Mutations in a minibinder against bis(5'-nucleosyl)-tetraphosphatase

The target is bis(5'-nucleosyl)-tetraphosphatase (symmetrical) from Actinomycetota.

Target sequence: MSARVGGELLRRIEADVREHLAEKPRRLAHTLSVAECAESLARSYGVDPALARAAGLLHDWDKADRPEELVTRAREAGVDLGVDLDLVRPLLHGILAARELPERYPELPEEVFRAIEVHTTAAKRMSALDMVVFVADGIEPLRPSTPGIEAVRSLVGRASLEDLFWMSFTGGIEYVIEGGRYLYPGTVDVYNSIAARRARR

Starting binder, the first template: SDKTPQELAREFLHAVSNPEGFDELLDLFDAMTPEEIKEFFRRYRRAMREAAGPDADAAEARFLSDMRSLLGPETFADAYAAA

Here is the predicted structure of the unmutated complex.
């Protein structure tokens, strides 16, 4: 546990999130559930639980805005993903939050904001904290009980954190393909990079 | 313009199959009035049963479980009672 990110800061972050998402009660419930799930996963896998909880509390900060507002803000902020941002609306809130939140929470180390940034897109190199937040977002207890989600839940503590992440990440790709949805080319690059590393094992 | 029960059921099952679809439903329900949520509930409940044919009871049980998770207990109880 990090003494630098203590209970007082976490209580303040939670209070801020409750106010910020006050008009989105289901989003708020999900956010609080992710925070608790991320803390629990962090304890299971030797990651700092306070950092995981902070990242969980903040990961959906920009879900307070409508998706089209996020596209406008992302364009104004100069976000460049190599594609039309309207094609990748679901990826923008983590990126924007990671740029905006450091000024609000200078007490938090940069690795928290990194975990928030990549919780939608993933990255070719994922820290343990990044993986905890990514997995917690996908398996927190309020999620419907589906075979894919239950498979990951059942392996907590029994599989490596890297394997839980891989299952969650590839499950998201399968979802996009099964729905006939646009597949962000950056996601394909991440998948190929990780798959090549795993094949060398 | 009118979707078949099979199309509605497929849309719902795909949406709840992964966190991205779940996130879209959270945003949708947070933007709906209570009456809009009740109408969604009635429409998709019926569609799930019709699409499943002989498995209608199991499909409905799945739908009710997923909707309880998505709506929370109070909103779920209100929608279920109205249906």
């Amino acid at each position: 546990m990090s003494a630098r990110v203590g209970g007082e800061l976490l209580r303040r972050i939670e209070a801020d999130v409750r106010e910020h998402l006050a008009e989105k009660p289901r989003r708020l419930a999900h956010t609080l559930s992710v925070a608790e799930c991320a803390e629990s996963l962090a304890r299971s896998y030797g990651v700092d639980p306070a950092l995981a909880r902070a990242a969980g509390l903040l990961h959906d900060w920009d879900k307070a805005d409508r998706p089209e507002e996020l596209v406008t803000r992302a364009r104004e902020a100069g976000v460049d993903l190599g594609v039309d941002l309207d094609l990748v609306r679901p990826l923008l809130h983590g990126i924007l939050a990671a740029r905006e939140l450091p000024e609000r929470y200078p007490e938090l180390p940069e690795e928290v904001f990194r975990a928030i940034e990549v919780h939608t897109t993933a990255a070719k190199r994922m820290s343990a904290l990044d993986m905890v937040v990514f997995v917690a977002d996908g398996i927190e207890p309020l999620r419907p009980s589906t075979p894919g989600i239950e498979a990951v839940r059942s392996l907590v503590g029994r599989a490596s954190l890297e394997d839980l992440f891989w299952m969650s990440f590839t499950g998201g790709i399968e979802y996009v393909i099964e729905g006939g949805r646009y597949l962000y080319p950056g996601t394909v690059d991440v998948y190929n990079s990780i798959a090549a590393r795993r094949a060398r094992r | 313009s009118d979707k078949t029960p099979q199309e509605l059921a497929r849309e719902f099952l795909h949406a709840v199959s992964n966190p991205e679809g779940f996130d879209e439903l959270l945003d949708l329900f947070d933007a709906m009035t209570p009456e809009e949520i009740k109408e969604f509930f009635r429409r998709y409940r019926r569609a799930m049963r019709e699409a499943a044919g002989p498995d209608a009871d199991a499909a409905e049980a799945r739908f009710l479980s997923d909707m309880r998770s998505l709506l929370g207990p109070e909103t779920f109880a209100d929608a279920y009672a109205a249906a």

Every structure and binding outcome here comes from computation, and nothing has been measured.

1. The first candidate is L71W, in binder helix 4, where the leucine only grazes target R26. Predicted affinity falls sharply, so the template stays. The tryptophan finds no steady partner. Although new contacts appear elsewhere, binder H14 loses target Y175, and binder N18 loses its hydrogen bond to the target G171 backbone. The bulky ring may disturb how the binder sits.

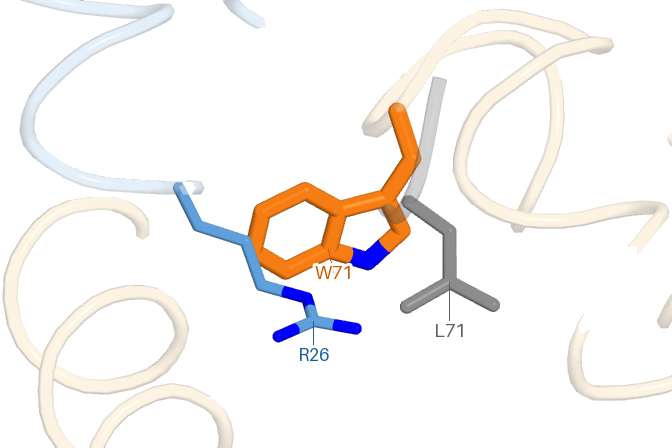
L71W near target R26, with the old binder laid onto the new pose, the old side chain gray, the new one orange and the target blue. Here and below, any dashes link polar atoms that lie close in one sampled model; the text counts only contacts that most of the models share.

2. L71D swaps the same leucine, beside target R26, for a small acid. This is strongly disfavored by the calculation and is dropped. The aspartate only brushes target P144 and S145, and binder T75 loses its hydrogen bond to target R26. Since both a bulky and a charged replacement fare badly, leucine's size and nonpolar character probably help position this part of the binder.

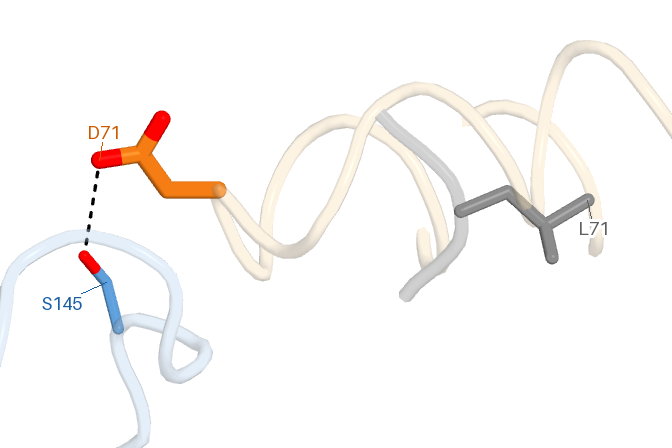
L71D near target S145, with the old binder laid onto the new pose.

3. L26I/D66L changes a helix 2 leucine that lies against target R27 and H30, and a helix 4 aspartate that rests on target P144. Predicted binding is improved, and this becomes the template. Binder I26 keeps the leucine's partners and adds target R26, while binder L66 stays on P144. The backbone of binder L70 also gains a hydrogen bond to target R26. Isoleucine's branching may fit better, and leucine may suit a proline ring better than a charge does, but neither mutation can be credited alone.

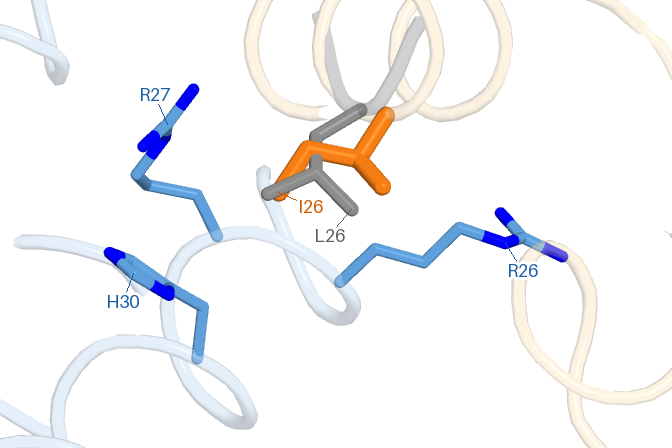
L26I with target R26, R27 and H30.

4. G21P replaces a glycine early in helix 2 that makes light contact with target Y175. The result is a large predicted loss, and glycine is retained. The proline has no stable target contact and the binder shifts, pulling its H14 away from target Y175 and E178. Proline restricts the backbone and lacks an amide hydrogen, either of which could upset this turn of helix.

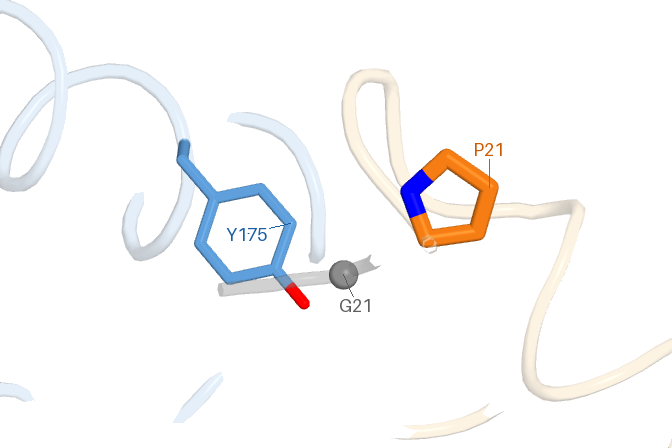
G21P beside target Y175.

5. P19K alters the start of helix 2, where proline sits against target G138, R143 and I149 and its backbone hydrogen-bonds to R143. Predicted binding is essentially unchanged, so the template keeps proline. Lysine forms a salt bridge with target D137 and a hydrogen bond to the target F134 backbone, but gives up I149. Binder N18 also loses its bond to target G171. Those losses, plus the cost of stripping water from a charge, may cancel the new interactions.

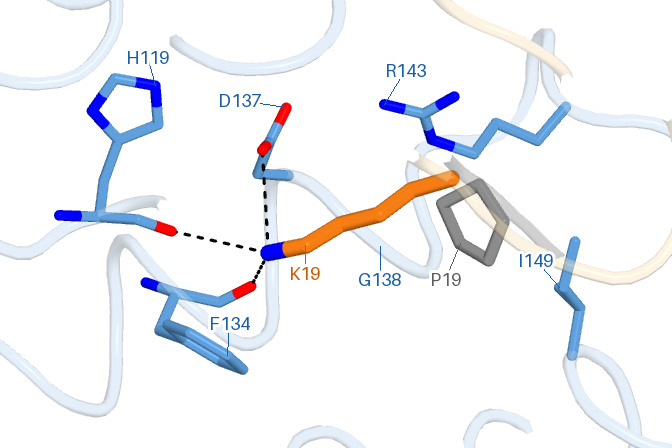
P19K among target F134, D137, G138, R143 and I149.

6. E24V removes a helix 2 glutamate that forms a salt bridge with target R181. Predicted affinity holds about level, and the mutation is not kept. Valine makes no lasting target contact, but binder E20 now pairs with R181, which may compensate.

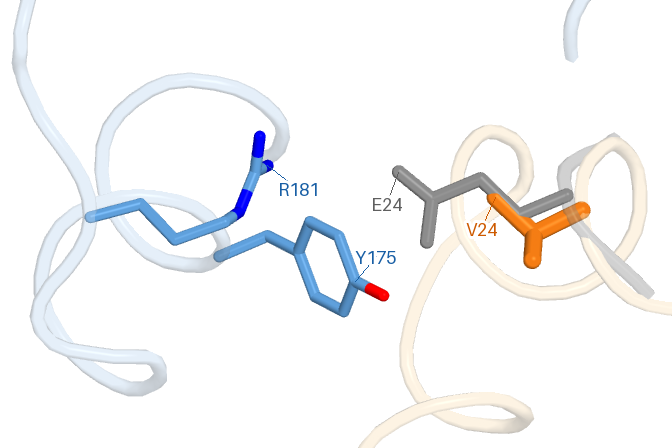
E24V with target Y175 and R181.

7. In H14D/D30Q, the original helix 1 histidine contacts target Y175, E178 and G179, with hydrogen bonds to the backbone there. The helix 2 aspartate lies along target K24, P25 and R26, forming a salt bridge with R26 and hydrogen bonds to the backbone of R26 and R27. Predicted affinity decreases steeply, and the template stands. Binder D14 hardly reaches Y175, while binder Q30 keeps only K24 and the R27 backbone bond. Binder I26 and F29 lose packing too. Both patches appear weakened, and the damage cannot be assigned to either mutation.

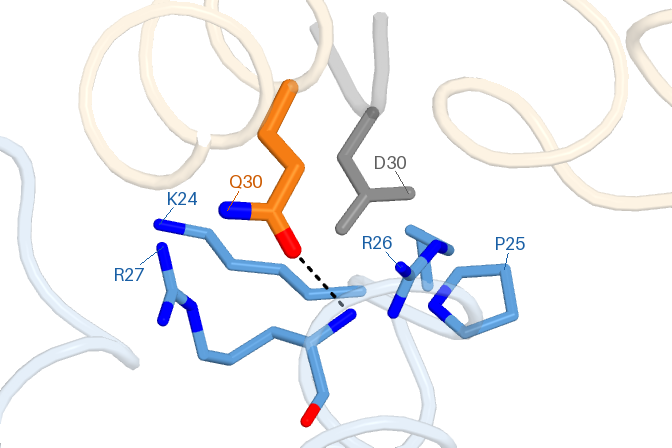
D30Q with target K24, P25, R26 and R27.

8. E20I replaces a helix 2 glutamate that leans on target Y175. Predicted affinity rises, making this the new template. Isoleucine keeps Y175 and also reaches target G172, although binder H14 loses its hydrogen bond to the target G179 backbone. A tyrosine ring and a glycine offer a fairly nonpolar surface, which plausibly suits isoleucine in this template.

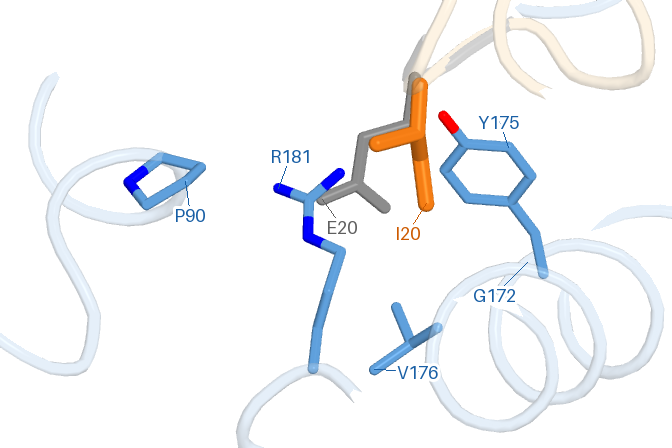
E20I near target G172, Y175, V176 and R181.

9. F22Q changes a helix 2 phenylalanine resting against target R143 and P144. The candidate shows a predicted gain and is carried forward. Glutamine stays on P144 and adds a hydrogen bond to R143. Meanwhile, binder L70 takes over from binder L66 against P144. The likely advantage is that an amide can accept a hydrogen bond from arginine while still covering the proline.

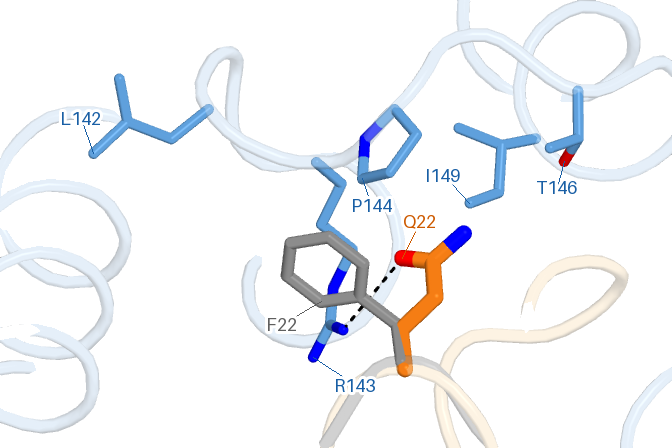
F22Q with target L142, R143 and P144.

10. H14L/N18H replaces the histidine touching target Y175, E178 and G179, along with a loop asparagine that touches Y175 and hydrogen-bonds to the target G171 backbone. The calculation shows no clear preference, and neither mutation is adopted. Binder L14 retains Y175 and E178. Binder H18 contacts target G171, G172 and Y175, moving the hydrogen bond to the G172 backbone. Each seems to do roughly its predecessor's job.

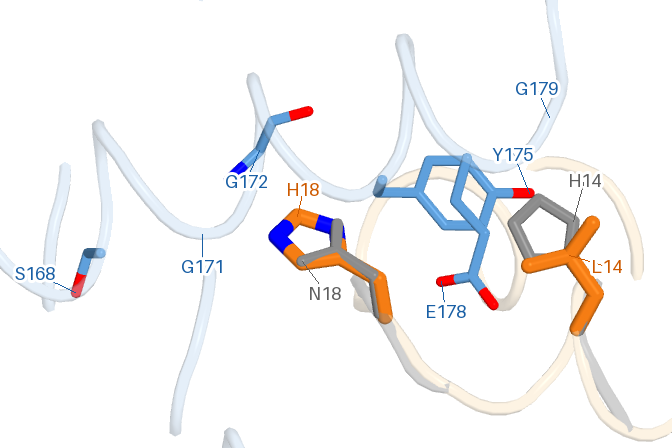
H14L and N18H with target G171, G172, Y175, E178 and G179.

11. P19K is now tried on the template carrying I20 and Q22, where the proline still meets target G138, R143 and I149. Predicted affinity is again about the same, and proline stays. Lysine once more pairs with target D137 and bonds to the target F134 backbone at the expense of I149. This looks like an even trade in both backgrounds.

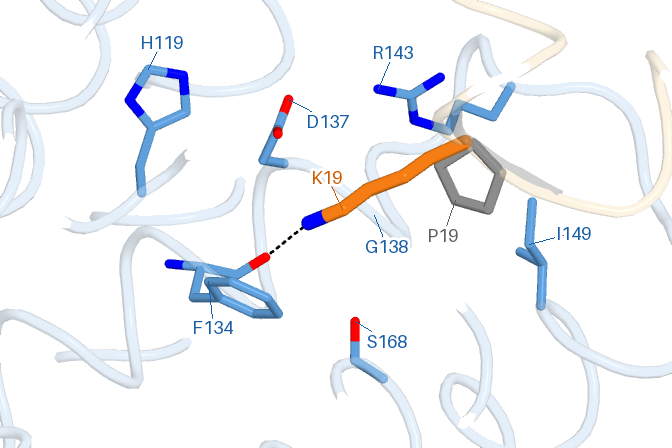
P19K with target F134, D137, G138, R143 and I149.

12. N18H, on its own, replaces the loop asparagine that contacts target Y175 and the G171 backbone. Predicted binding is unchanged, as is the template. Histidine again spreads over target G171, G172 and Y175 and bonds to the G172 backbone, apparently an equivalent arrangement. This suggests that H14L is also close to neutral in candidate 10.

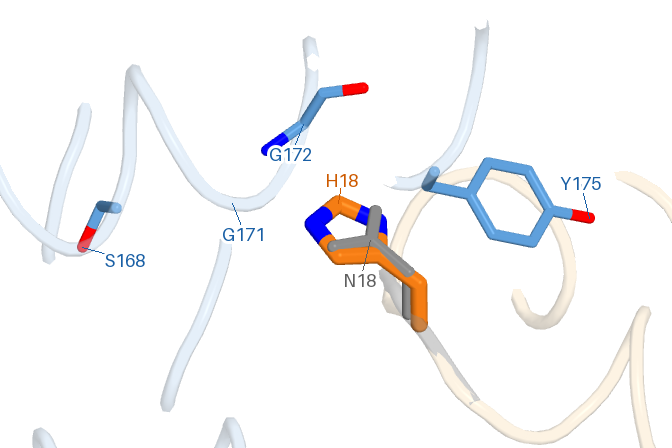
N18H with target G171, G172 and Y175.

13. I20E/L66V restores glutamate where isoleucine contacts target G172 and Y175, and shortens a leucine that now only skims target P144, S145 and T146. There is no clear predicted gain or loss, so the template remains. Binder E20 loses G172, but binder V66 settles against P144. Binder H14 and Q22 gain hydrogen bonds to the target backbone at Y175 and P144, respectively. Given candidate 8, these changes may offset the loss of isoleucine, or position 20 may matter less in this background.

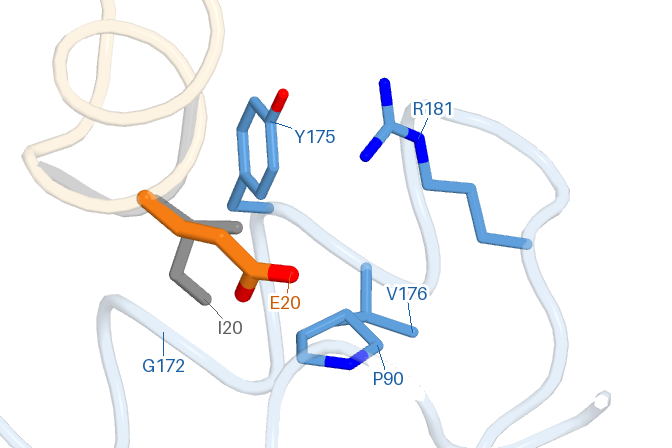
I20E near target G172, Y175, V176 and R181.

14. L66Q puts a neutral polar side chain in place of that helix 4 leucine at the edge of target P144, S145 and T146. Predicted affinity hardly moves, and leucine is kept. Glutamine lies against P144, and binder Q22 gains a hydrogen bond to the P144 backbone. Position 66 seems peripheral enough that it need not be hydrophobic.

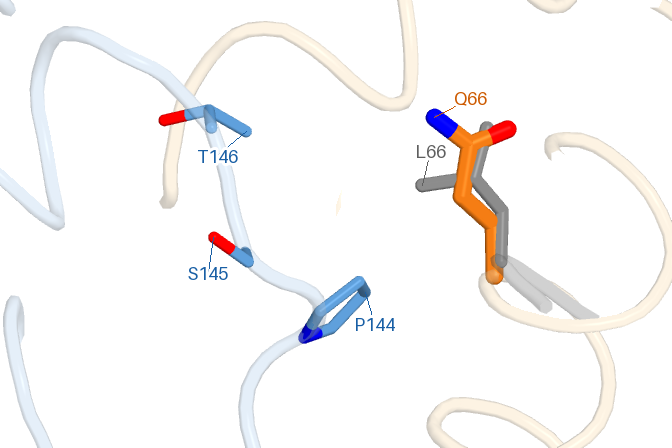
L66Q with target P144, S145 and T146.

15. G21L/D23W changes the helix 2 glycine next to target Y175, together with an aspartate that forms salt bridges with target R27 and R143 while sitting near the like-charged target D137. Predicted binding is greatly reduced, and the candidate is set aside. Binder L21 touches target G179, and binder W23 lies against target R27, H30 and R143. However, the salt bridges are gone, and binder H14 loses target Y175, E178 and G179. Lost charge pairing, crowding at position 21, or both could be responsible.

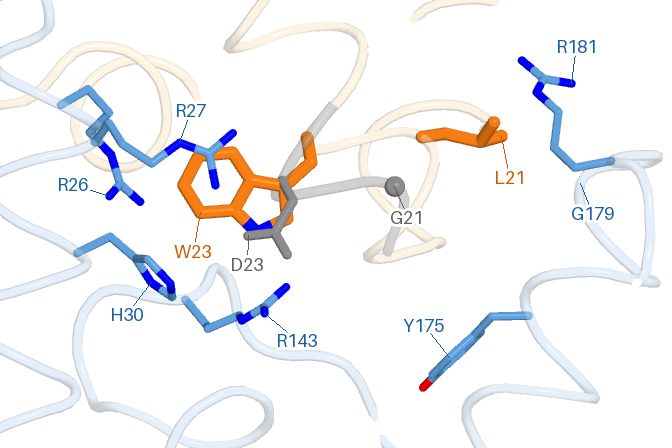
G21L and D23W with target R27, H30, R143, Y175 and G179.

The best design overall is candidate 9, which carries E20I/F22Q/L26I/D66L and shows a large predicted gain over the start.

Final sequence: SDKTPQELAREFLHAVSNPIGQDELIDLFDAMTPEEIKEFFRRYRRAMREAAGPDADAAEARFLSLMRSLLGPETFADAYAAA

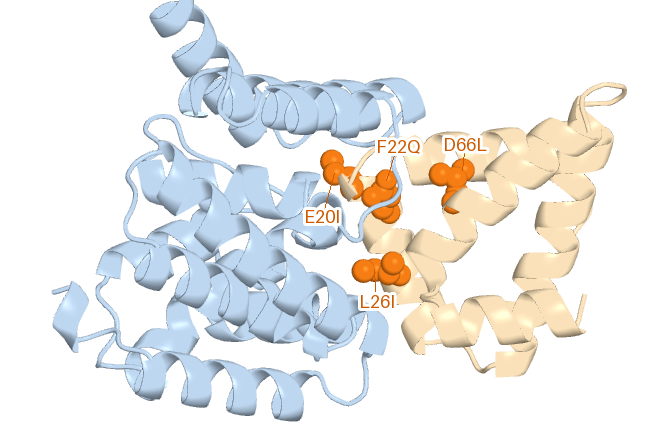
The final complex, with the target pale blue, the binder pale orange and the side chains that differ from the start as orange spheres.

Against this target, the predictions favor an acidic helix 2 facing the basic residues. Binder D23 pairs with target R27 and R143, binder D27 with target R27 and K63, and binder D30 with target R26 and the nearby backbone. The case for keeping D23 and D30 rests on their contacts and on double mutations, and the case for D27 on contacts alone.

Around those charges, the calculation favors a hydrophobic isoleucine at binder position 20, against target G172 and Y175, and a hydrogen-bonding glutamine at 22, beside target R143. Binder I26, against target R26, R27 and H30, is favored jointly with D66L. Binder positions 14 and 18 cover the target Y175 patch and accept alternatives that preserve that coverage. P19K and L66Q are tolerated without predicted benefit, as is E24V when binder E20 is present.

The predictions argue against proline at binder position 21, tryptophan or aspartate in place of binder L71, and the pairs H14D/D30Q and G21L/D23W. Binder G21 and L71 show that a residue with little direct contact can still be costly to change, probably because it helps hold the rest of the interface in place.